# Mutations at the interface of a ClpS minibinder

An arginine, long and positively charged, stood out at the site studied on the ATP-dependent Clp protease adapter protein ClpS from Kineosphaera limosa. Methionines, leucines and a pair of histidines shared this largely helical surface, which was paired with an 80-residue minibinder. All structures and binding effects here were computational predictions, with no experimental measurement behind them.

Target sequence: MLVTGAAYGGGVSIAPVEQDQVLGQEVPEADHPWIALVWNDPVNLMTYVTYVFQTYFGYGREKATRLMLDVHHKGRAVVATGSKELMEKHTEALQGYGLWATYQKDE

Starting binder: SEEVMKEFEKLIKELRKAKTPEELRKAFKKVLKEIKESGFSKEEKMDLLELFIEETNNFPEEFQEAMLEGLKELLKMIEQ

Predicted structure:
Amino acid sequence: MLVTGAAYGGGVSIAPVEQDQVLGQEVPEADHPWIALVWNDPVNLMTYVTYVFQTYFGYGREKATRLMLDVHHKGRAVVATGSKELMEKHTEALQGYGLWATYQKDE
Amino acid sequence: SEEVMKEFEKLIKELRKAKTPEELRKAFKKVLKEIKESGFSKEEKMDLLELFIEETNNFPEEFQEAMLEGLKELLKMIEQ
């Protein structure tokens, strides 16, 4: 009576899917992404804001310019998304560059 | 490049003729069409956009919204 994995009654799933279900409790969708925001500040020139986005984030010309134009035209831009800790770090760095930055949960 | 600077000088003069924000919006639409039809590369168009961004600081406050609208449209055109 050779046994392979198929001997189990509960049979639900011998399928590989069952193995994933055992680990599925580690799929917490409760952590919504966080965002870092830069707000329009009349002290900062448009070219400086673009420079910070390119230098700190490594964004290309088009993306950095688009974010800068959103800051100045719409009053703010979401400049990054991710974990709370990373967005907090980004916010602190952007504030160090002299930008008006905050972070919050993305809702 | 010299060709981008020459084009910028021509186009910015057209924007500066606007006496109201609405005239500026109309002038910028014509400028966008000229840039679209110019044959400039994407990189050259980005150089042109950066020149317009730098010049925006020299426009009176009441024109700022119209300028920003035009700059965003130019970037959108460049990105496709």

The binder met the target with helices 3 and 4. Helix 3 faced the target's Arg61, Met46 and Met68, while helix 4 ran from the target's His72 and His73 past Leu69 to Arg66. Each mutant was made from, and compared with, the best design up to that point, called the parent sequence. Mutations always refer to the binder.

## The face of helix 3

In p.Leu49His + p.Ile53Met, the replaced leucine had grazed the target's Thr65, and the isoleucine had rested against the target's Met46 and Met68. Once the pair was introduced, the predicted interaction was severely undermined. The mutant could not be placed reliably on the target. A polar ring and a longer, more flexible side chain may have disrupted a hydrophobic face, but their effects could not be separated.

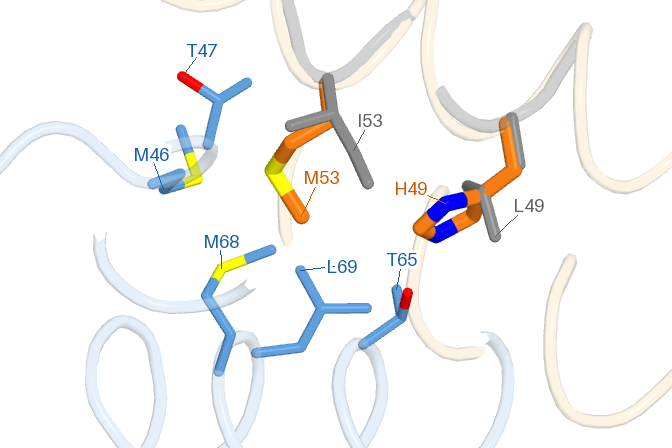
The p.Leu49His + p.Ile53Met mutant laid onto the parent's pose near target Met46, Thr65 and Met68, with old side chains gray, new ones orange and target residues blue. Throughout, dashed lines are the polar contacts of just the one model drawn; some don't hold up in repeat predictions, and the text doesn't count them.

The mutation p.Asn57Asp changed a residue in light contact with the target's Leu45 and Met46. It yielded a binder predicted to grip the target more firmly, and this became the parent sequence. Aspartate, similar in shape but negatively charged, kept the same faint contacts, so these did not explain the gain.

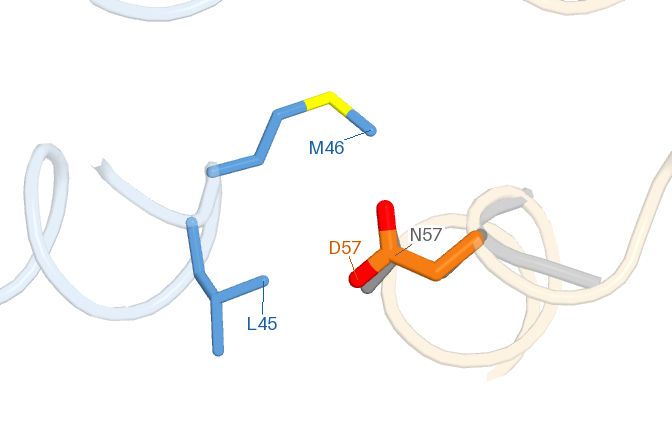
The p.Asn57Asp mutation beside target Leu45 and Met46.

The pair p.Lys42Thr + p.Glu43Arg replaced residues that had formed salt bridges with the target's Glu62 and Arg61, respectively. This mutant's modelled grip was looser than before. Both bridges dwindled to glancing contacts. Threonine is short and uncharged, and the new arginine brought a positive charge toward Arg61, so either mutation could have contributed.

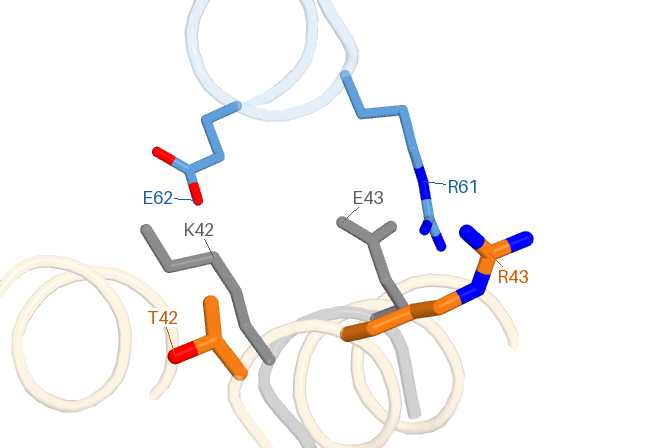
The p.Lys42Thr + p.Glu43Arg mutations opposite target Arg61 and Glu62.

## The histidine pair and the methionine patch

On helix 4, p.Glu65Leu replaced a glutamate that only brushed the target's His73 in the parent sequence. The computed verdict was that it made little difference, and it was not kept. Leucine brushed the same histidine, suggesting a position too peripheral for charge or hydrophobicity to matter much.

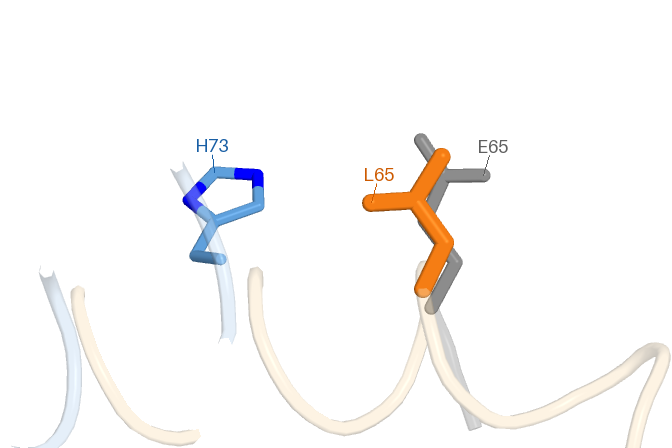
The p.Glu65Leu mutation near target His73.

The mutation p.Ile53Leu exchanged the isoleucine against the target's Met46 and Met68 for its isomer. Relative to the parent sequence, it greatly weakened the predicted association. Leucine still met both methionines, and the binder's Glu79 even lost an unfavorable approach to the target's Glu62, so the contacts gave no explanation. Leucine branches one carbon farther from the backbone, and that shape may have fitted less well.

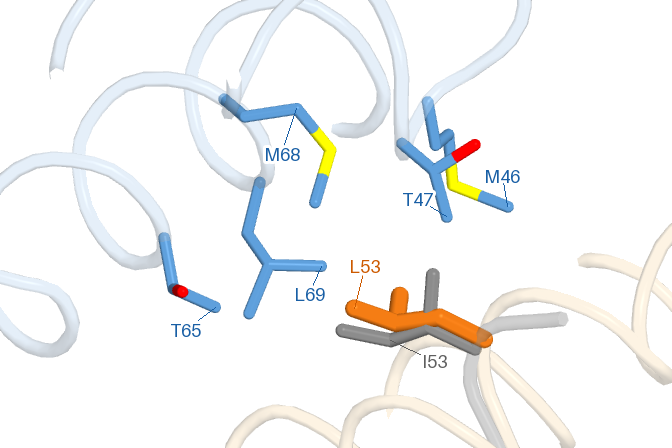
The p.Ile53Leu mutation among target Met46, Thr47, Thr65, Met68 and Leu69.

With p.Leu68Trp, the change fell on a leucine lying against the target's His72 and His73. It rendered the binder far less potent at binding in the prediction, and no trustworthy arrangement of the complex emerged. Aromatic rings can stack with histidine, but tryptophan was probably too bulky for the space leucine had filled.

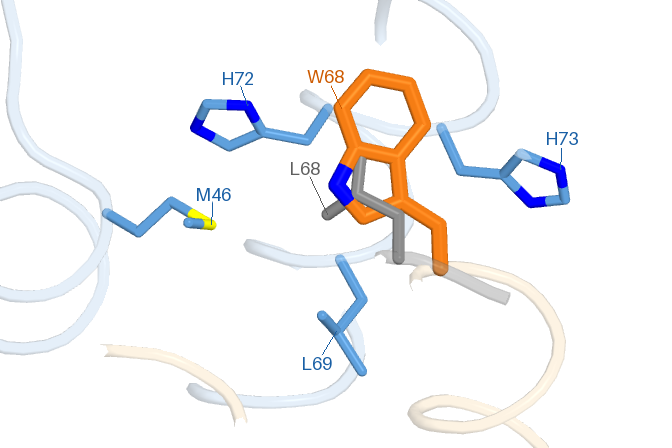
The p.Leu68Trp mutation with target Met46, Leu69, His72 and His73.

In p.Asp47Gln + p.Thr56Ile, the aspartate had been salt-bridged to the target's Arg61, and the threonine had leaned on the target's Met46. With both mutations made, the modelled interaction was undermined. Glutamine only skimmed Arg61, while isoleucine kept the methionine contact. The binder's own Met46 also traded the target's Glu62 for Thr65. The lost charge pair was a plausible cause, though neither mutation was tried alone.

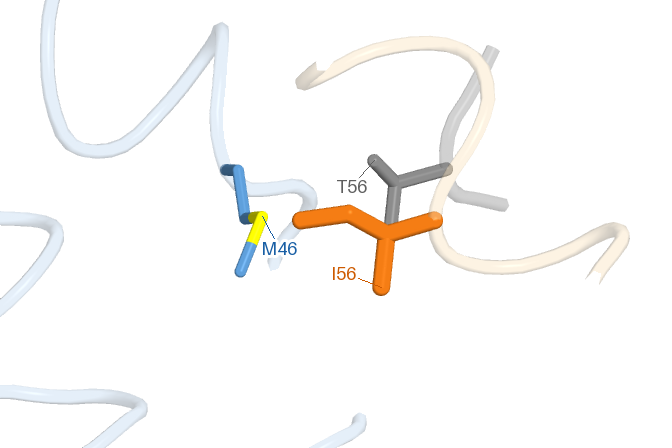
The p.Thr56Ile mutation beside target Met46.

The mutation p.Lys72Thr removed a lysine that lay along the target's Leu69 and His73 and formed a salt bridge with its Asp70, while sitting close to the like charge of its Lys74. The resulting binder was expected to hold the target more firmly and became the parent sequence. Threonine gave up the bridge and made a hydrogen bond to His73. A short, neutral side chain may have been favored because it escaped repulsion from Lys74 and had less flexibility to lose on binding.

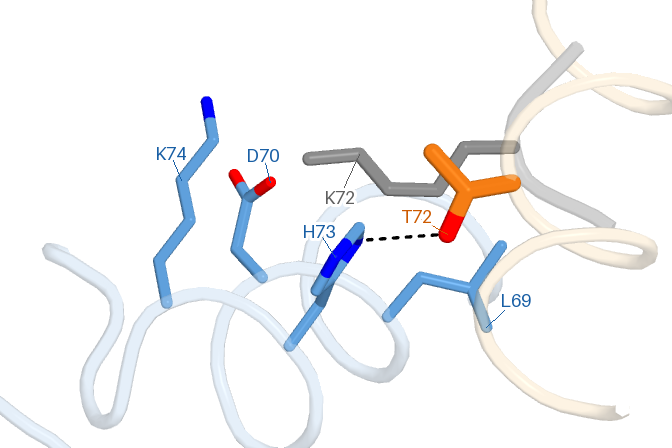
The p.Lys72Thr mutation near target Leu69, Asp70, His73 and Lys74.

## The flanks of helix 3

The single mutation p.Glu43Met replaced the glutamate paired with the target's Arg61. The mutant's predicted hold was looser than the parent's. Methionine made only passing contact with the arginine, and a new contact between the binder's Leu68 and the target's Met46 did not compensate. Losing the negative charge was the likely cause.

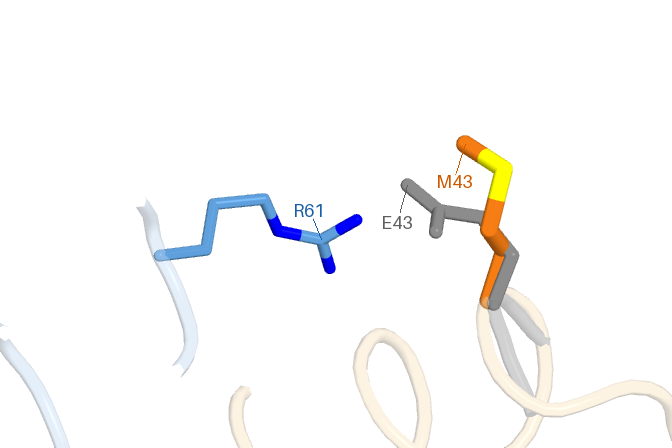
The p.Glu43Met mutation opposite target Arg61.

Farther along the helix, p.Glu54Ile changed a glutamate at the fringe of the target's Thr47. It was judged inconsequential for predicted binding, and the parent sequence stayed. Isoleucine was just as marginal a neighbor of Thr47, so the position seemed to need no charge and to gain nothing from hydrophobic bulk.

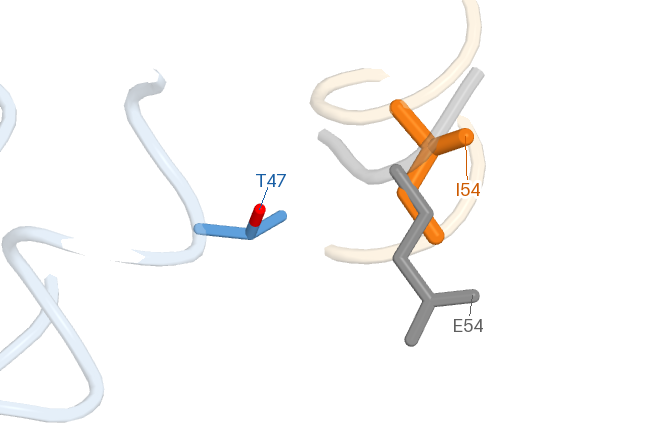
The p.Glu54Ile mutation near target Thr47.

The mutation p.Glu43Leu put a branched side chain in place of the glutamate bridging to the target's Arg61. Compared with the parent sequence, it sharply weakened the computed association. Like methionine, leucine hardly reached the arginine and could not complement its charge. The contacts did not show why leucine cost more.

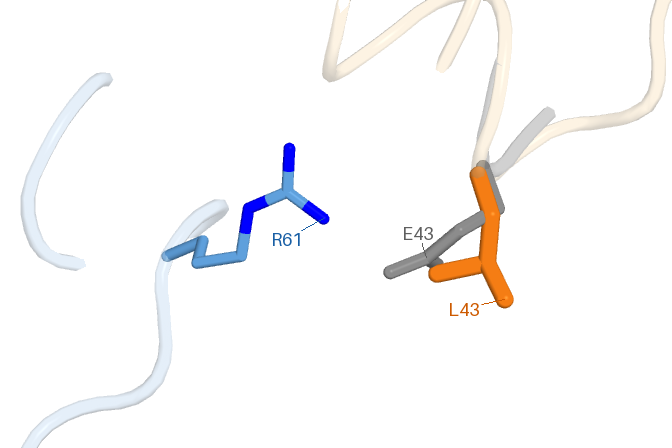
The p.Glu43Leu mutation opposite target Arg61.

In p.Met46Gln, the binder's own methionine was replaced where it had nestled against the target's Arg61 and Glu62. This left the binder much less potent in the prediction, with no dependable bound position. Glutamine is similar in length but polar. Although both target residues are charged, their side chains have nonpolar stems, which methionine probably covered better.

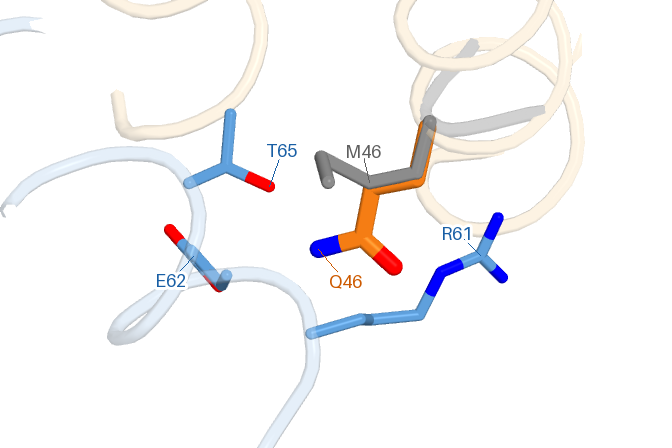
The p.Met46Gln mutant laid onto the parent's pose, with target Arg61, Glu62 and Thr65.

The mutation p.Asp57Ser revisited the aspartate that lightly met the target's Leu45 and Met46. Once it was made, the predicted interaction was weakened. Serine had no lasting contact with the target, although the binder's Leu68 gained one with the target's Met46. Since aspartate had outperformed both asparagine and serine, its charge may have mattered, but no partner for that charge was evident.

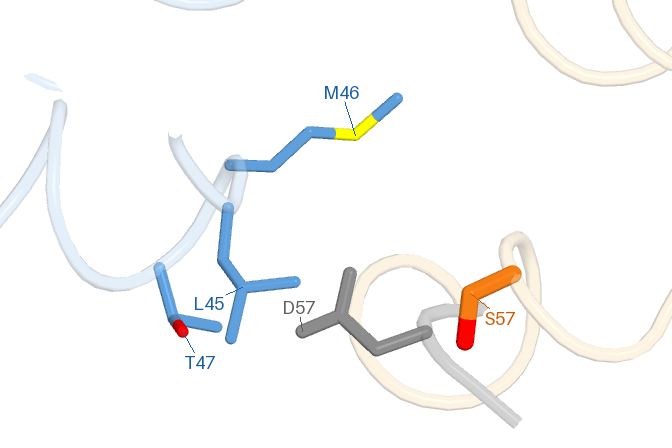
The p.Asp57Ser mutation near target Leu45, Met46 and Thr47.

## The end of helix 4

With p.Leu75Ser, a small polar residue replaced a leucine seated against the target's Thr65, Arg66 and Leu69. The mutation produced a binder modelled to grip less firmly. Serine only grazed Arg66 and Leu69. The binder's Leu49, Leu68 and Glu79 picked up contacts with the target's Thr65, Met46 and Arg66, respectively, but these apparently could not replace the surface leucine had buried.

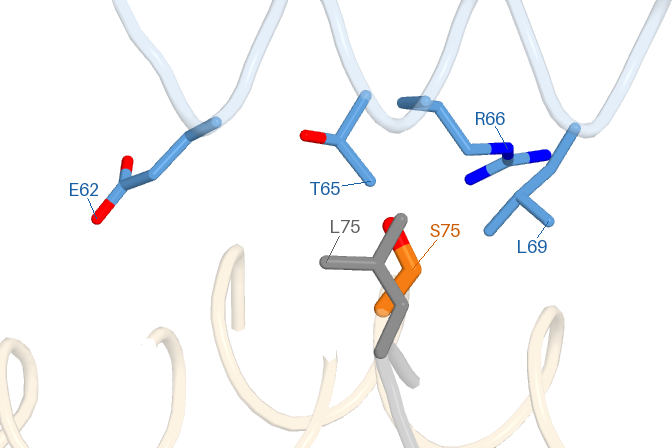
The p.Leu75Ser mutation among target Glu62, Thr65, Arg66 and Leu69.

The pair p.Leu75Arg + p.Glu79Val changed that same leucine along with a glutamate salt-bridged to the target's Arg66. The mutant's computed grip was looser than before, and the binder sat differently. Its Arg75 hydrogen-bonded to the target's Asn44 and the backbone of Gly98 and lay against Tyr48 and Gly98, while its Val79 brushed the target's Val43. Adding a positive charge near Arg66 while removing a negative one may have disfavored the original placement.

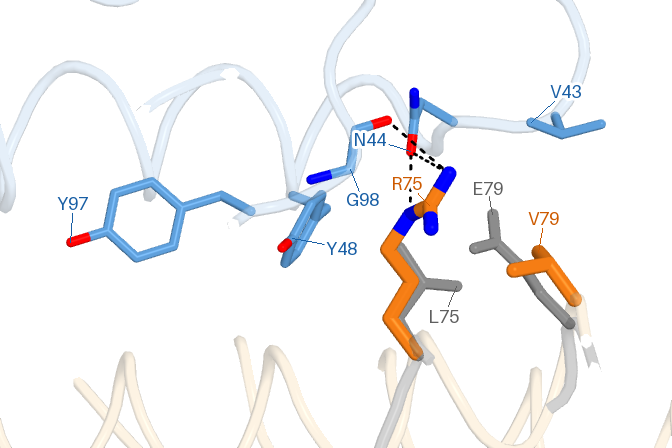
The p.Leu75Arg + p.Glu79Val mutations with the old binder laid onto the new pose, near target Val43, Asn44, Tyr48, Tyr97 and Gly98.

## Helix 3 and its surroundings

In p.Lys42Arg + p.Glu43Gln, the original residues had been ion-paired with the target's Glu62 and Arg61, respectively. The predicted effect was detrimental. Arginine preserved the bridge to Glu62, whereas glutamine scarcely met Arg61, and the binder's Leu68 again reached the target's Met46. Neither mutation was isolated, but the result agreed with the other losses of negative charge at position 43.

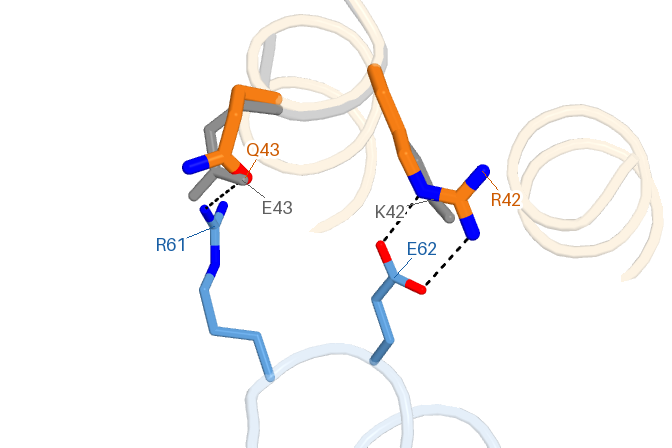
The p.Lys42Arg + p.Glu43Gln mutations opposite target Arg61 and Glu62.

The mutation p.Ile53Leu was repeated in the parent sequence now carrying Thr72, where isoleucine still rested on the target's Met46 and Met68. It again weakened the modelled association by a wide margin. Leucine kept both contacts, but the binder's Leu68 lost the target's His73 and gained its Met46. Similar results in two backgrounds suggested a requirement for isoleucine's particular shape.

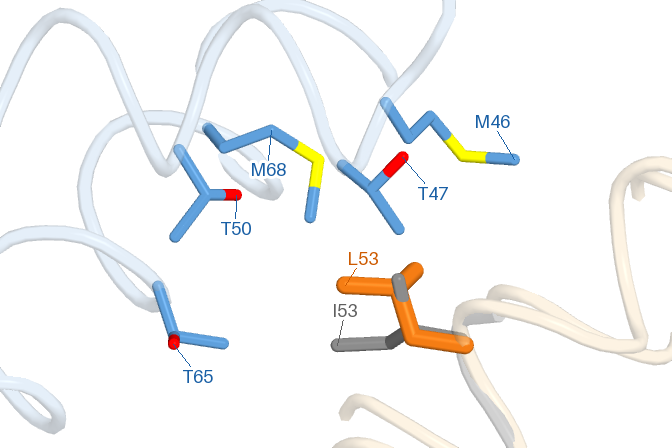
The p.Ile53Leu mutation among target Met46, Thr47, Thr50, Thr65 and Met68.

The pair p.Lys42Asn + p.Glu54Val replaced the lysine bridging to the target's Glu62 and the glutamate skirting its Thr47. It made the binder less potent at binding, as predicted by the models. Asparagine had no persistent target contact, and valine remained at the edge of Thr47. Because position 54 had tolerated the similar isoleucine, the lost bridge was the likelier cause, though this was not tested alone.

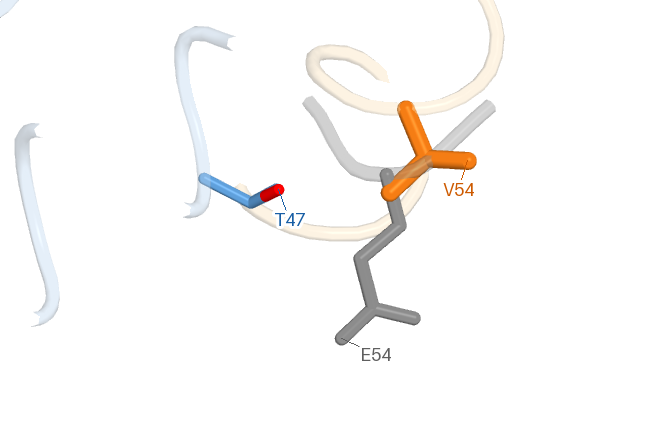
The p.Glu54Val mutation near target Thr47.

In p.Glu14Met + p.Glu54Ala, one glutamate lay on helix 1 without regular target contact, and the other just reached the target's Thr47. With both replaced, the predicted interaction was strengthened, and the mutant became the parent sequence. Methionine stayed clear of the target and alanine still only grazed Thr47, leaving the gain unexplained by contacts. Effects on the binder's fold or net charge were possible, and neither mutation could be credited separately.

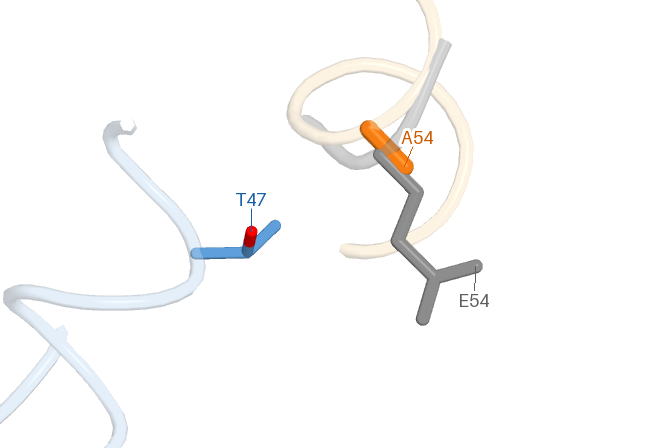
The p.Glu54Ala mutation near target Thr47.

## The interface as a whole

The best design carried p.Glu14Met + p.Glu54Ala + p.Asn57Asp + p.Lys72Thr. It was predicted to bind far better than the starting binder, and its interface was modelled with confidence.

Final binder: SEEVMKEFEKLIKMLRKAKTPEELRKAFKKVLKEIKESGFSKEEKMDLLELFIAETDNFPEEFQEAMLEGLTELLKMIEQ

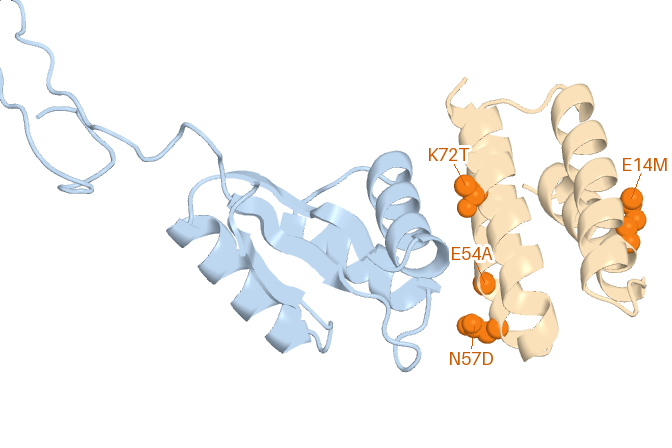
The final complex, with the target pale blue, the binder pale orange and side chains that differ from the start as orange spheres.

The predictions favored a closely fitted hydrophobic center. The binder's Ile53 rested on the target's Met46 and Met68, its Met46 on Arg61 and Glu62, its Leu68 on His72 and His73, and its Leu75 on Thr65, Arg66 and Leu69. The binder's Thr56 and Leu71 added contacts with the target's Met46 and Leu69, respectively.

Around that center, the models favored complementary charges. The binder's Asp47 and Glu50 paired with the target's Arg61, and its Glu79 with Arg66. Every mutant that replaced the binder's Lys42 or Glu43 fared worse, although neither was among the main contacts of the final model. Aspartate was preferred at binder position 57, and a short, neutral hydrogen-bonding threonine at 72, while 54 and 65 were more permissive.

The changes to avoid, by these predictions, were removing acidic residues near the target's arginines, making binder positions 46 or 75 polar, putting a bulky ring at 68, and reshaping Ile53, even to leucine.